A tyrosine on a helix gave this binding site its character: a broad aromatic face with one polar hydroxyl, a histidine beside it in the sequence, and a lysine and a proline close by. The target was L-dopachrome isomerase from Galdieria, and the binder was an antibody Fv.

Target sequence: MPALIVTTNAFFTDEVLKQLLPQLSKNVAEALGKPEHYMCVGVTKATMIFGGSDEPCAFTTLSSIGSISRKSNEKVSAVVCDLLQKYLKVSPSRTYIQFTDSPPENFGHNSSTF

Starting design, VH and VL: VH: EVQLVESGGGLVQPGGSLRLSCAASGFTLSRFDMHWVRQAPGKGLEWVGAIFLAKGKKNYADSVKGRFTISADTSKNTAYLQMNSLRAEDTAVYYCARGHMIGDKLKIDYWGQGTLVTVSS VL: DIQMTQSPSSLSASVGDRVTITCRASQVVYYYLAWYQQKPGKAPKLLIYAASSLQSGVPSRFSGSGSGTDFTLTISSLQPEDFATYYCQQLYDLSSTFGQGTKVEIK

Predicted structure:
Amino acid sequence: MPALIVTTNAFFTDEVLKQLLPQLSKNVAEALGKPEHYMCVGVTKATMIFGGSDEPCAFTTLSSIGSISRKSNEKVSAVVCDLLQKYLKVSPSRTYIQFTDSPPENFGHNSSTF
Amino acid sequence: EVQLVESGGGLVQPGGSLRLSCAASGFTLSRFDMHWVRQAPGKGLEWVGAIFLAKGKKNYADSVKGRFTISADTSKNTAYLQMNSLRAEDTAVYYCARGHMIGDKLKIDYWGQGTLVTVSS
Amino acid sequence: DIQMTQSPSSLSASVGDRVTITCRASQVVYYYLAWYQQKPGKAPKLLIYAASSLQSGVPSRFSGSGSGTDFTLTISSLQPEDFATYYCQQLYDLSSTFGQGTKVEIK
């Protein structure tokens, strides 16, 4: 049950997000091999620096029940970096992604766990 | 013991309407997905639609979209299939079935006995 | 919609035979694939979910394998009660779909 949250200092409009969010949802779910209707995606803005610079950057977290491995994470990293560069103009070199494999009991939904 | 019991099938003329009920027992409907699947006489299974109660979504097969509506009354632990503008090709046994996610695995584990809908002049 | 194609459409086999049924998806469905058994006049019964997970109460002679687009249901030693029609179903897409079915007849 994947959840992806992007935190960035990049400028974006609502129109950009209307395009970016569906693309993140679809492409990340596909990279994980998960049905898209279980995908939760968000983008938030924060005051950030990366390597001492305030140029555009991002810190992304991905939590999933399963599908967290070197091979899967490399696919997701490529997908996320491509989309953040295309829509937010954030370089892959200034994007961190933290991957967390969650046991079902540590992932809540519908007033319960998985 | 988990049980699903369909009711409301019968004979109806083309263009008519019918509402099927799926009474659930042994589990709380709101924690599950409810699927409707039909089977025309001598034919295979056809997915009709589902209400994904845990996600607040519905979806339908193209063949019934705009004519059929799935709903649920969680206080009665019952799902419904409202069928409008019925056609001869809607003639089938209609099943309801319970779907859910265990960990990262989807399954549809319990089925009702089915109710026959016949659309004929 | 994702089309599910089963092969063969029907087969005849003897008690004790190993039987295999295949299911092919028109698009990747990963492991979101189920197998059902249906006897005449009865509702379908779940055998296998998530491509290879055996449903509780189903005999261990039933097994599922495959991922992505190509899936197989195997009955390791066919029993008289296994006369039925078998269906695969993909659960990856919101618009789920079934294969056309495979009828298994016991000689």

No binding experiment backs what follows; structures and outcomes alike were computed. Whether any of these designs really binds is unknown.

Binder residues carry the prefix H: or L:, and residues without a prefix belong to the target. Numbering ran sequentially along each chain, not by an antibody scheme.

That tyrosine was Tyr38. In the starting model, H:Lys55, H:Met101 and H:Leu106 all lay against it, and H:Lys55 also hydrogen-bonded to it. H:Met101 reached Met1 and Phe114 as well. H:Asp104 formed a salt bridge with Lys34, while H:Ser30, H:Arg31 and H:Ala54 met the loop from His109 to Ser112. On the light chain, L:Tyr32 and L:Tyr92 covered Lys34 and Pro35, L:Tyr30 sat by Gly33, and L:Leu94 touched His37.

### L:Tyr30Ser

The first mutation was in CDR-L1. L:Tyr30 had rested on Gly33 and hydrogen-bonded to the backbone of Glu30. The mutant was superior by the score and became the working design. L:Ser30 stayed against Gly33 and bonded to that residue's backbone instead, while L:Tyr31 gained a hydrogen bond to Lys34. Those two new bonds may have more than paid for the lost one.

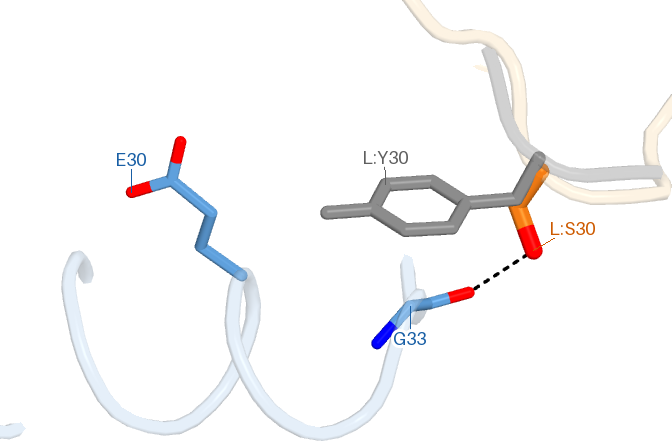
L:Tyr30Ser near Glu30 and Gly33, with the old side chain in gray, the new one in orange and the target in blue. Only one of the repeated predictions is pictured each time, with dashes for its possible hydrogen bonds; the text goes by what most predictions agree on, which may be fewer bonds.

### H:Ala54Val/H:Leu106Ile/L:Ser30Phe/L:Leu94Ala

Four mutations came together. H:Ala54, in CDR-H2, had touched Asn110; H:Leu106, in CDR-H3, had covered Tyr38; L:Ser30 had its bond and contact at Gly33; and L:Leu94, in CDR-L3, had met His37. The combination was computed to be favorable, and all four were carried forward.

H:Ile106, L:Phe30 and L:Ala94 kept their predecessors' packing partners, though H:Val54 made only slight contact, with His37. Nearby, H:Asp33 gained a hydrogen bond to Tyr38, H:Phe52 met His37 and H:Leu53 met His109; L:Tyr31 lost its bond to Lys34. The gain may have come from this wider contact around the two histidines, but no single mutation can claim it.

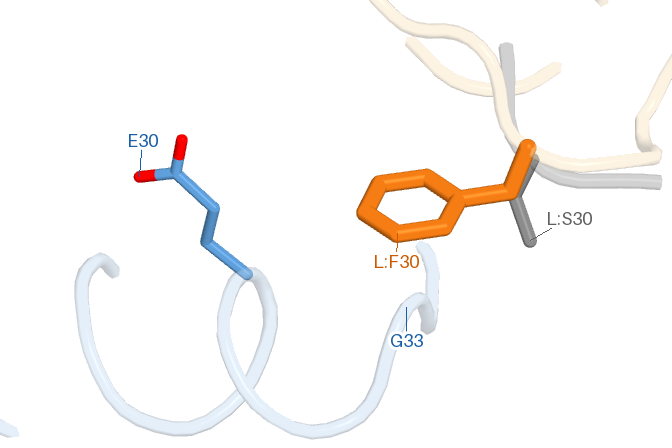
L:Ser30Phe, one of the four mutations, beside Glu30 and Gly33.

### H:Gly103Tyr

H:Gly103, in CDR-H3, had only brushed Met1, Ile65, Pro104 and Phe114. Its replacement by tyrosine was predicted to be severely damaging, so the glycine stayed. The model gave no reliable placement for the mutant, and so no contacts to read. A large aromatic side chain probably had no room where glycine had none at all.

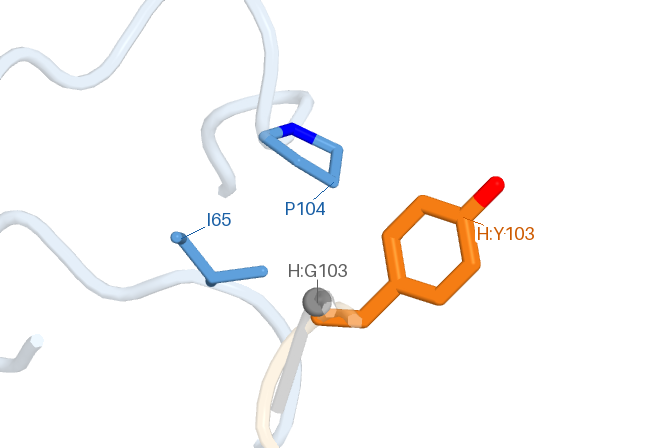
H:Gly103Tyr near Ile65 and Pro104.

### H:Lys55Pro

H:Lys55, in CDR-H2, had touched His37 and Tyr38 at the start, but in the working design it no longer held any steady contact. By the score, the proline mutant was superior, and it became the working design. H:Pro55 settled against His37, and its neighbor H:Val54 now reached His109 and Phe114, though H:Asp33 lost its bond to Tyr38. A compact, nonpolar ring probably suited this spot better than a charged, flexible chain.

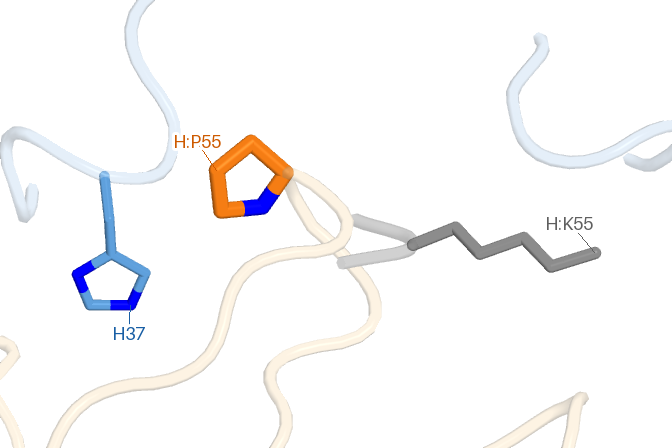
H:Lys55Pro beside His37, with the old binder laid onto the new pose.

### H:Met101Val

H:Met101, in CDR-H3, had spanned Met1, Tyr38 and Phe114. Cutting it back to valine was predicted to be tolerated: the score hardly moved, and methionine was kept. H:Val101 held on to Phe114 but lost the other two, as its shorter side chain would suggest. Why that loss cost so little, the contacts do not say.

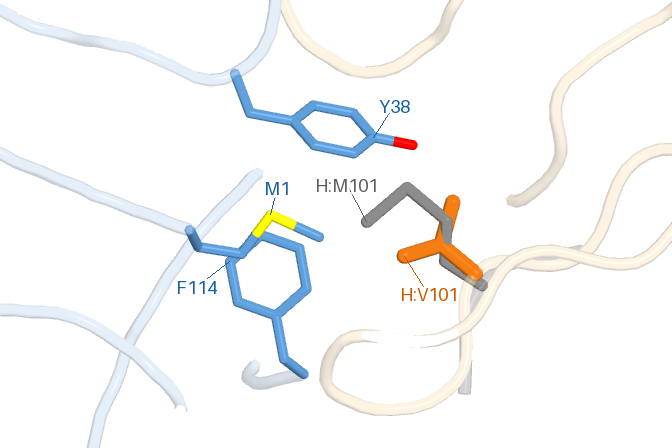
H:Met101Val among Met1, Tyr38 and Phe114.

### H:Leu53Ile/H:Met101Ile

The same methionine changed again, this time to isoleucine and together with H:Leu53, the CDR-H2 residue that lay on His109. The pair was computed to be favorable, and both mutations entered the working design. H:Ile53 kept its place on His109 and added a hydrogen bond from its own backbone to that residue. H:Ile101 touched all three of methionine's partners. The new bond may have helped, but the two mutations were never separated.

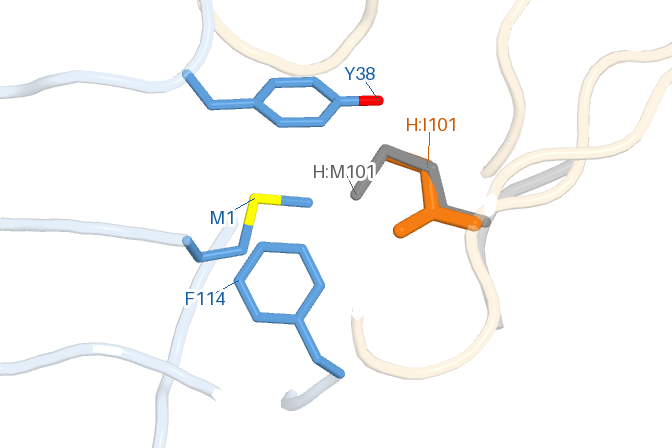
H:Met101Ile among Met1, Tyr38 and Phe114.

### L:Ala94Trp

L:Ala94, in CDR-L3, sat against His37. Tryptophan there was inferior by the score, and alanine remained. The new side chain still met His37, so the listed contacts do not explain the drop. Its sheer bulk may have been hard to fit.

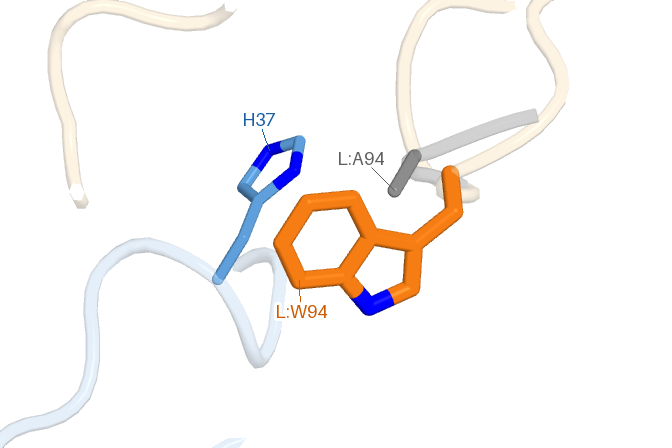
L:Ala94Trp beside His37.

### H:Val54Tyr/H:Ile101Pro/H:Asp104Leu/L:Leu91Ile

By now H:Val54 touched Tyr38, His109 and Phe114, and H:Ile101 touched Met1, Tyr38 and Phe114. H:Asp104, once in a salt bridge, only grazed Lys34, Ile65 and Gly66, and L:Leu91 only grazed Pro35. Changing all four was predicted to be highly damaging, and none was kept. No dependable pose emerged. Two well-buried contacts had been altered at once, which may be reason enough, but the blame cannot be divided.

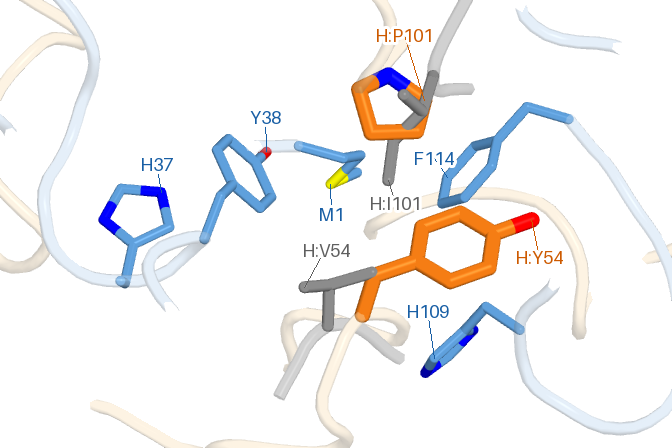
H:Val54Tyr and H:Ile101Pro near Met1, His37, Tyr38, His109 and Phe114.

### H:Ile53His

H:Ile53 lay on His109 and bonded to it through its backbone. The histidine mutant was computed to be unfavorable, and isoleucine stayed. Yet both contacts survived. The likeliest difference is polarity: histidine gave up some of isoleucine's greasy character at a packed spot.

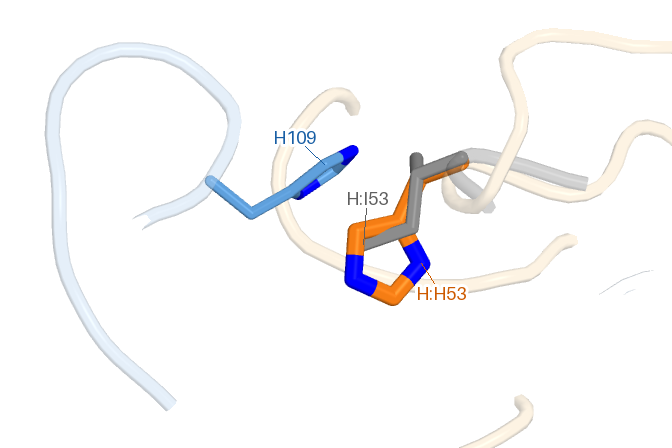
H:Ile53His beside His109.

### H:Phe52His/H:Ile53Val/H:Val54Ile/H:Gly103Ser

H:Phe52 had only light contact with His37, and H:Gly103 little with Met1, Ile65 and Pro104. H:Ile53 and H:Val54 held the contacts already described. Together the four mutations were far inferior by the score, and all were dropped.

On paper, much looked sound. H:His52 lay on His37, H:Ile54 added Met1 to its partners, H:Ser103 hydrogen-bonded to Lys34, and L:Tyr32 bonded to the backbone of Gly33. Against that, H:Val53 kept its backbone bond but no longer covered His109, and H:Ile101 lost Tyr38. Those losses may have mattered, but they hardly account for so large a fall.

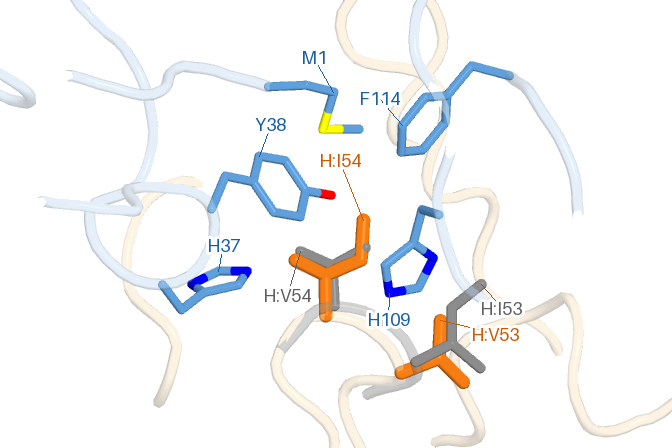
H:Ile53Val and H:Val54Ile near Met1, His37, Tyr38, His109 and Phe114.

### H:Pro55Leu/H:Ile106Leu/L:Phe30Glu/L:Tyr92Trp

H:Pro55 touched His37, H:Ile106 touched Tyr38 and L:Phe30 touched Gly33. L:Tyr92, in CDR-L3, lay on Lys34 and Pro35 and hydrogen-bonded to the backbone of Lys34. This mutant was predicted to be strongly damaging, and the working design stood.

H:Leu55 reached both His37 and Tyr38, while H:Leu106 and L:Glu30 kept their partners. L:Trp92 spread over Gly33, Lys34 and Pro35 but lost the hydrogen bond. Elsewhere, H:Ile53 let go of His109 entirely and H:Val54 left Tyr38. The lost contacts in CDR-H2 probably contributed, though no one mutation can be held responsible.

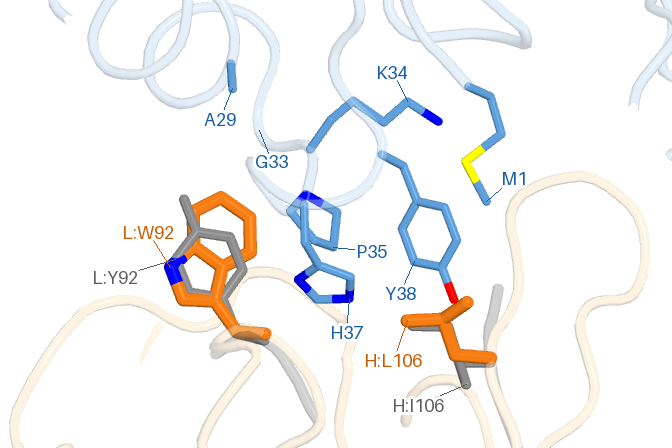
H:Ile106Leu and L:Tyr92Trp, with Gly33, Lys34, Pro35, His37 and Tyr38 among the target residues.

### H:Arg31Glu/H:Ile101Tyr/H:Ile106Asp/L:Tyr32Ser

H:Arg31, in CDR-H1, hydrogen-bonded to the backbone of Asn110. H:Ile101 filled its place among Met1, Tyr38 and Phe114, H:Ile106 covered Tyr38, and L:Tyr32 covered Pro35. Replacing all four was computed to be very unfavorable, and nothing carried over. Again the modelling could not settle on a trustworthy pose. A charged aspartate in place of a greasy residue on Tyr38 is one plausible culprit among four.

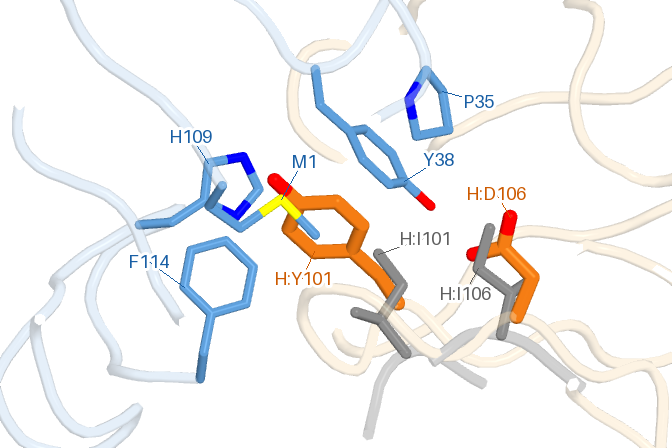
H:Ile101Tyr and H:Ile106Asp near Met1, Pro35, Tyr38, His109 and Phe114, laid onto the earlier design's pose.

### H:Pro55Tyr

H:Pro55 was tested alone here, starting from its contact with His37. Tyrosine was inferior by the score, and proline stayed. H:Tyr55 found no lasting hold on the target, and H:Val54 lost His109 and Phe114. H:Asp33 regained its bond to Tyr38 and H:Lys57 moved onto His37, but that did not make up the difference. The larger side chain probably disturbed the close fit of this loop.

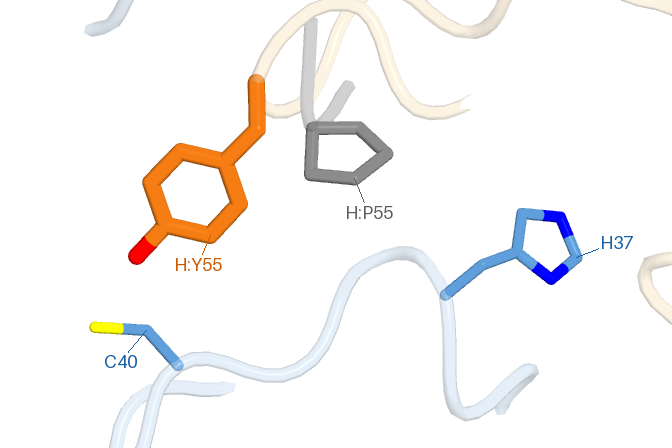
H:Pro55Tyr near His37 and Cys40.

### L:Leu91Ile

L:Leu91 had the faintest of contacts with Pro35. Isoleucine was predicted to be tolerated, leaving the score about level, and leucine was retained. Even that faint touch disappeared. The two side chains are alike in size and greasiness, and the position did little at the interface.

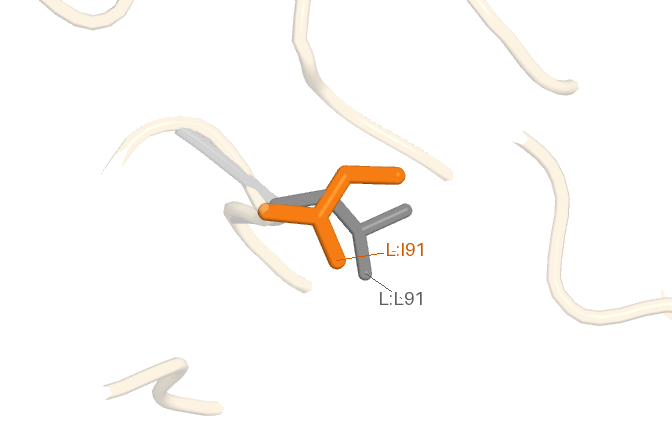
L:Leu91Ile, with no target residue close enough to be drawn.

### L:Tyr92Asn

L:Tyr92 still lay on Lys34 and Pro35, bonded to the backbone of Lys34. The asparagine mutant was computed to be unfavorable, and tyrosine stayed. L:Asn92 lost the bond and only skimmed Lys34, Pro35 and His37. A small polar side chain probably could not replace the broad aromatic ring.

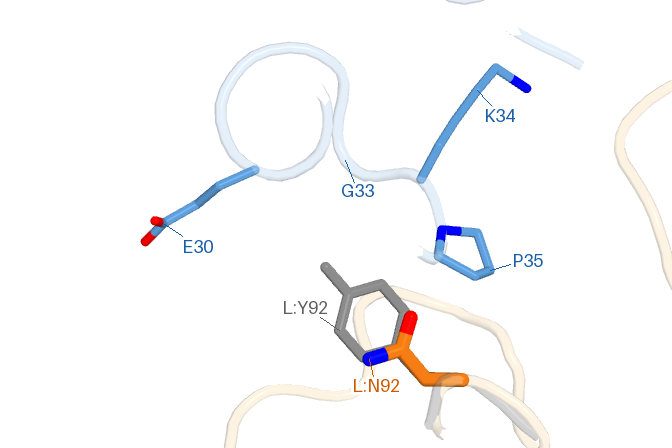
L:Tyr92Asn near Glu30, Gly33, Lys34 and Pro35.

### The design that stood

The best design overall was the one that paired H:Leu53Ile with H:Met101Ile. It also carried H:Ala54Val, H:Lys55Pro, H:Leu106Ile, L:Leu94Ala and phenylalanine at L:30. It was predicted to be far superior to the start, with a confidently modelled interface.

Final design, VH and VL: VH: EVQLVESGGGLVQPGGSLRLSCAASGFTLSRFDMHWVRQAPGKGLEWVGAIFIVPGKKNYADSVKGRFTISADTSKNTAYLQMNSLRAEDTAVYYCARGHIIGDKIKIDYWGQGTLVTVSS VL: DIQMTQSPSSLSASVGDRVTITCRASQVVFYYLAWYQQKPGKAPKLLIYAASSLQSGVPSRFSGSGSGTDFTLTISSLQPEDFATYYCQQLYDASSTFGQGTKVEIK

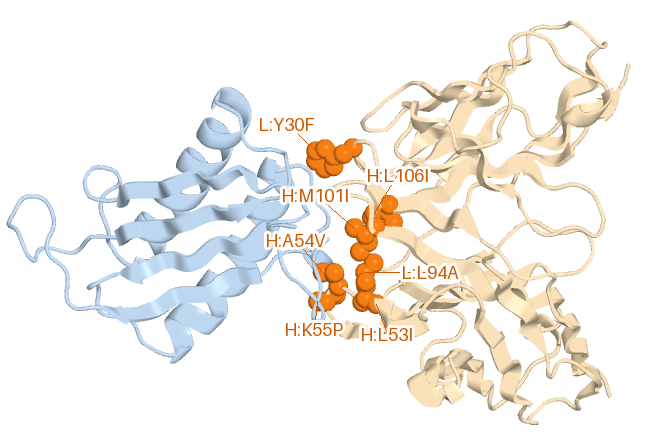
The whole final complex, target in pale blue and binder in pale orange, with the side chains that differ from the start as orange spheres.

### What this target wanted from a binder

The predictions favor a compact, greasy heavy-chain surface over Tyr38, His37, His109, Phe114 and Met1. At H:55, proline outscored lysine and tyrosine in single tests. At H:53, isoleucine outscored histidine. Valine at H:54 and isoleucine at H:101 and H:106 arrived in favorable groups, so their separate worth is less certain; at H:101, methionine and valine scored about alike.

On the light chain, the predictions favor keeping tyrosine at L:92 for Lys34 and Pro35, and a small alanine at L:94 rather than tryptophan. L:30 was more forgiving: serine beat tyrosine, and phenylalanine came in with a favorable group. H:Arg31 and L:Tyr32 are best left alone, though they were changed only within a failing group.

What to avoid is bulk at H:103, where tyrosine alone was heavily penalized, and, more tentatively, charge facing Tyr38 at H:106. Added contacts were no guarantee either: some mutants gained several and still scored far worse.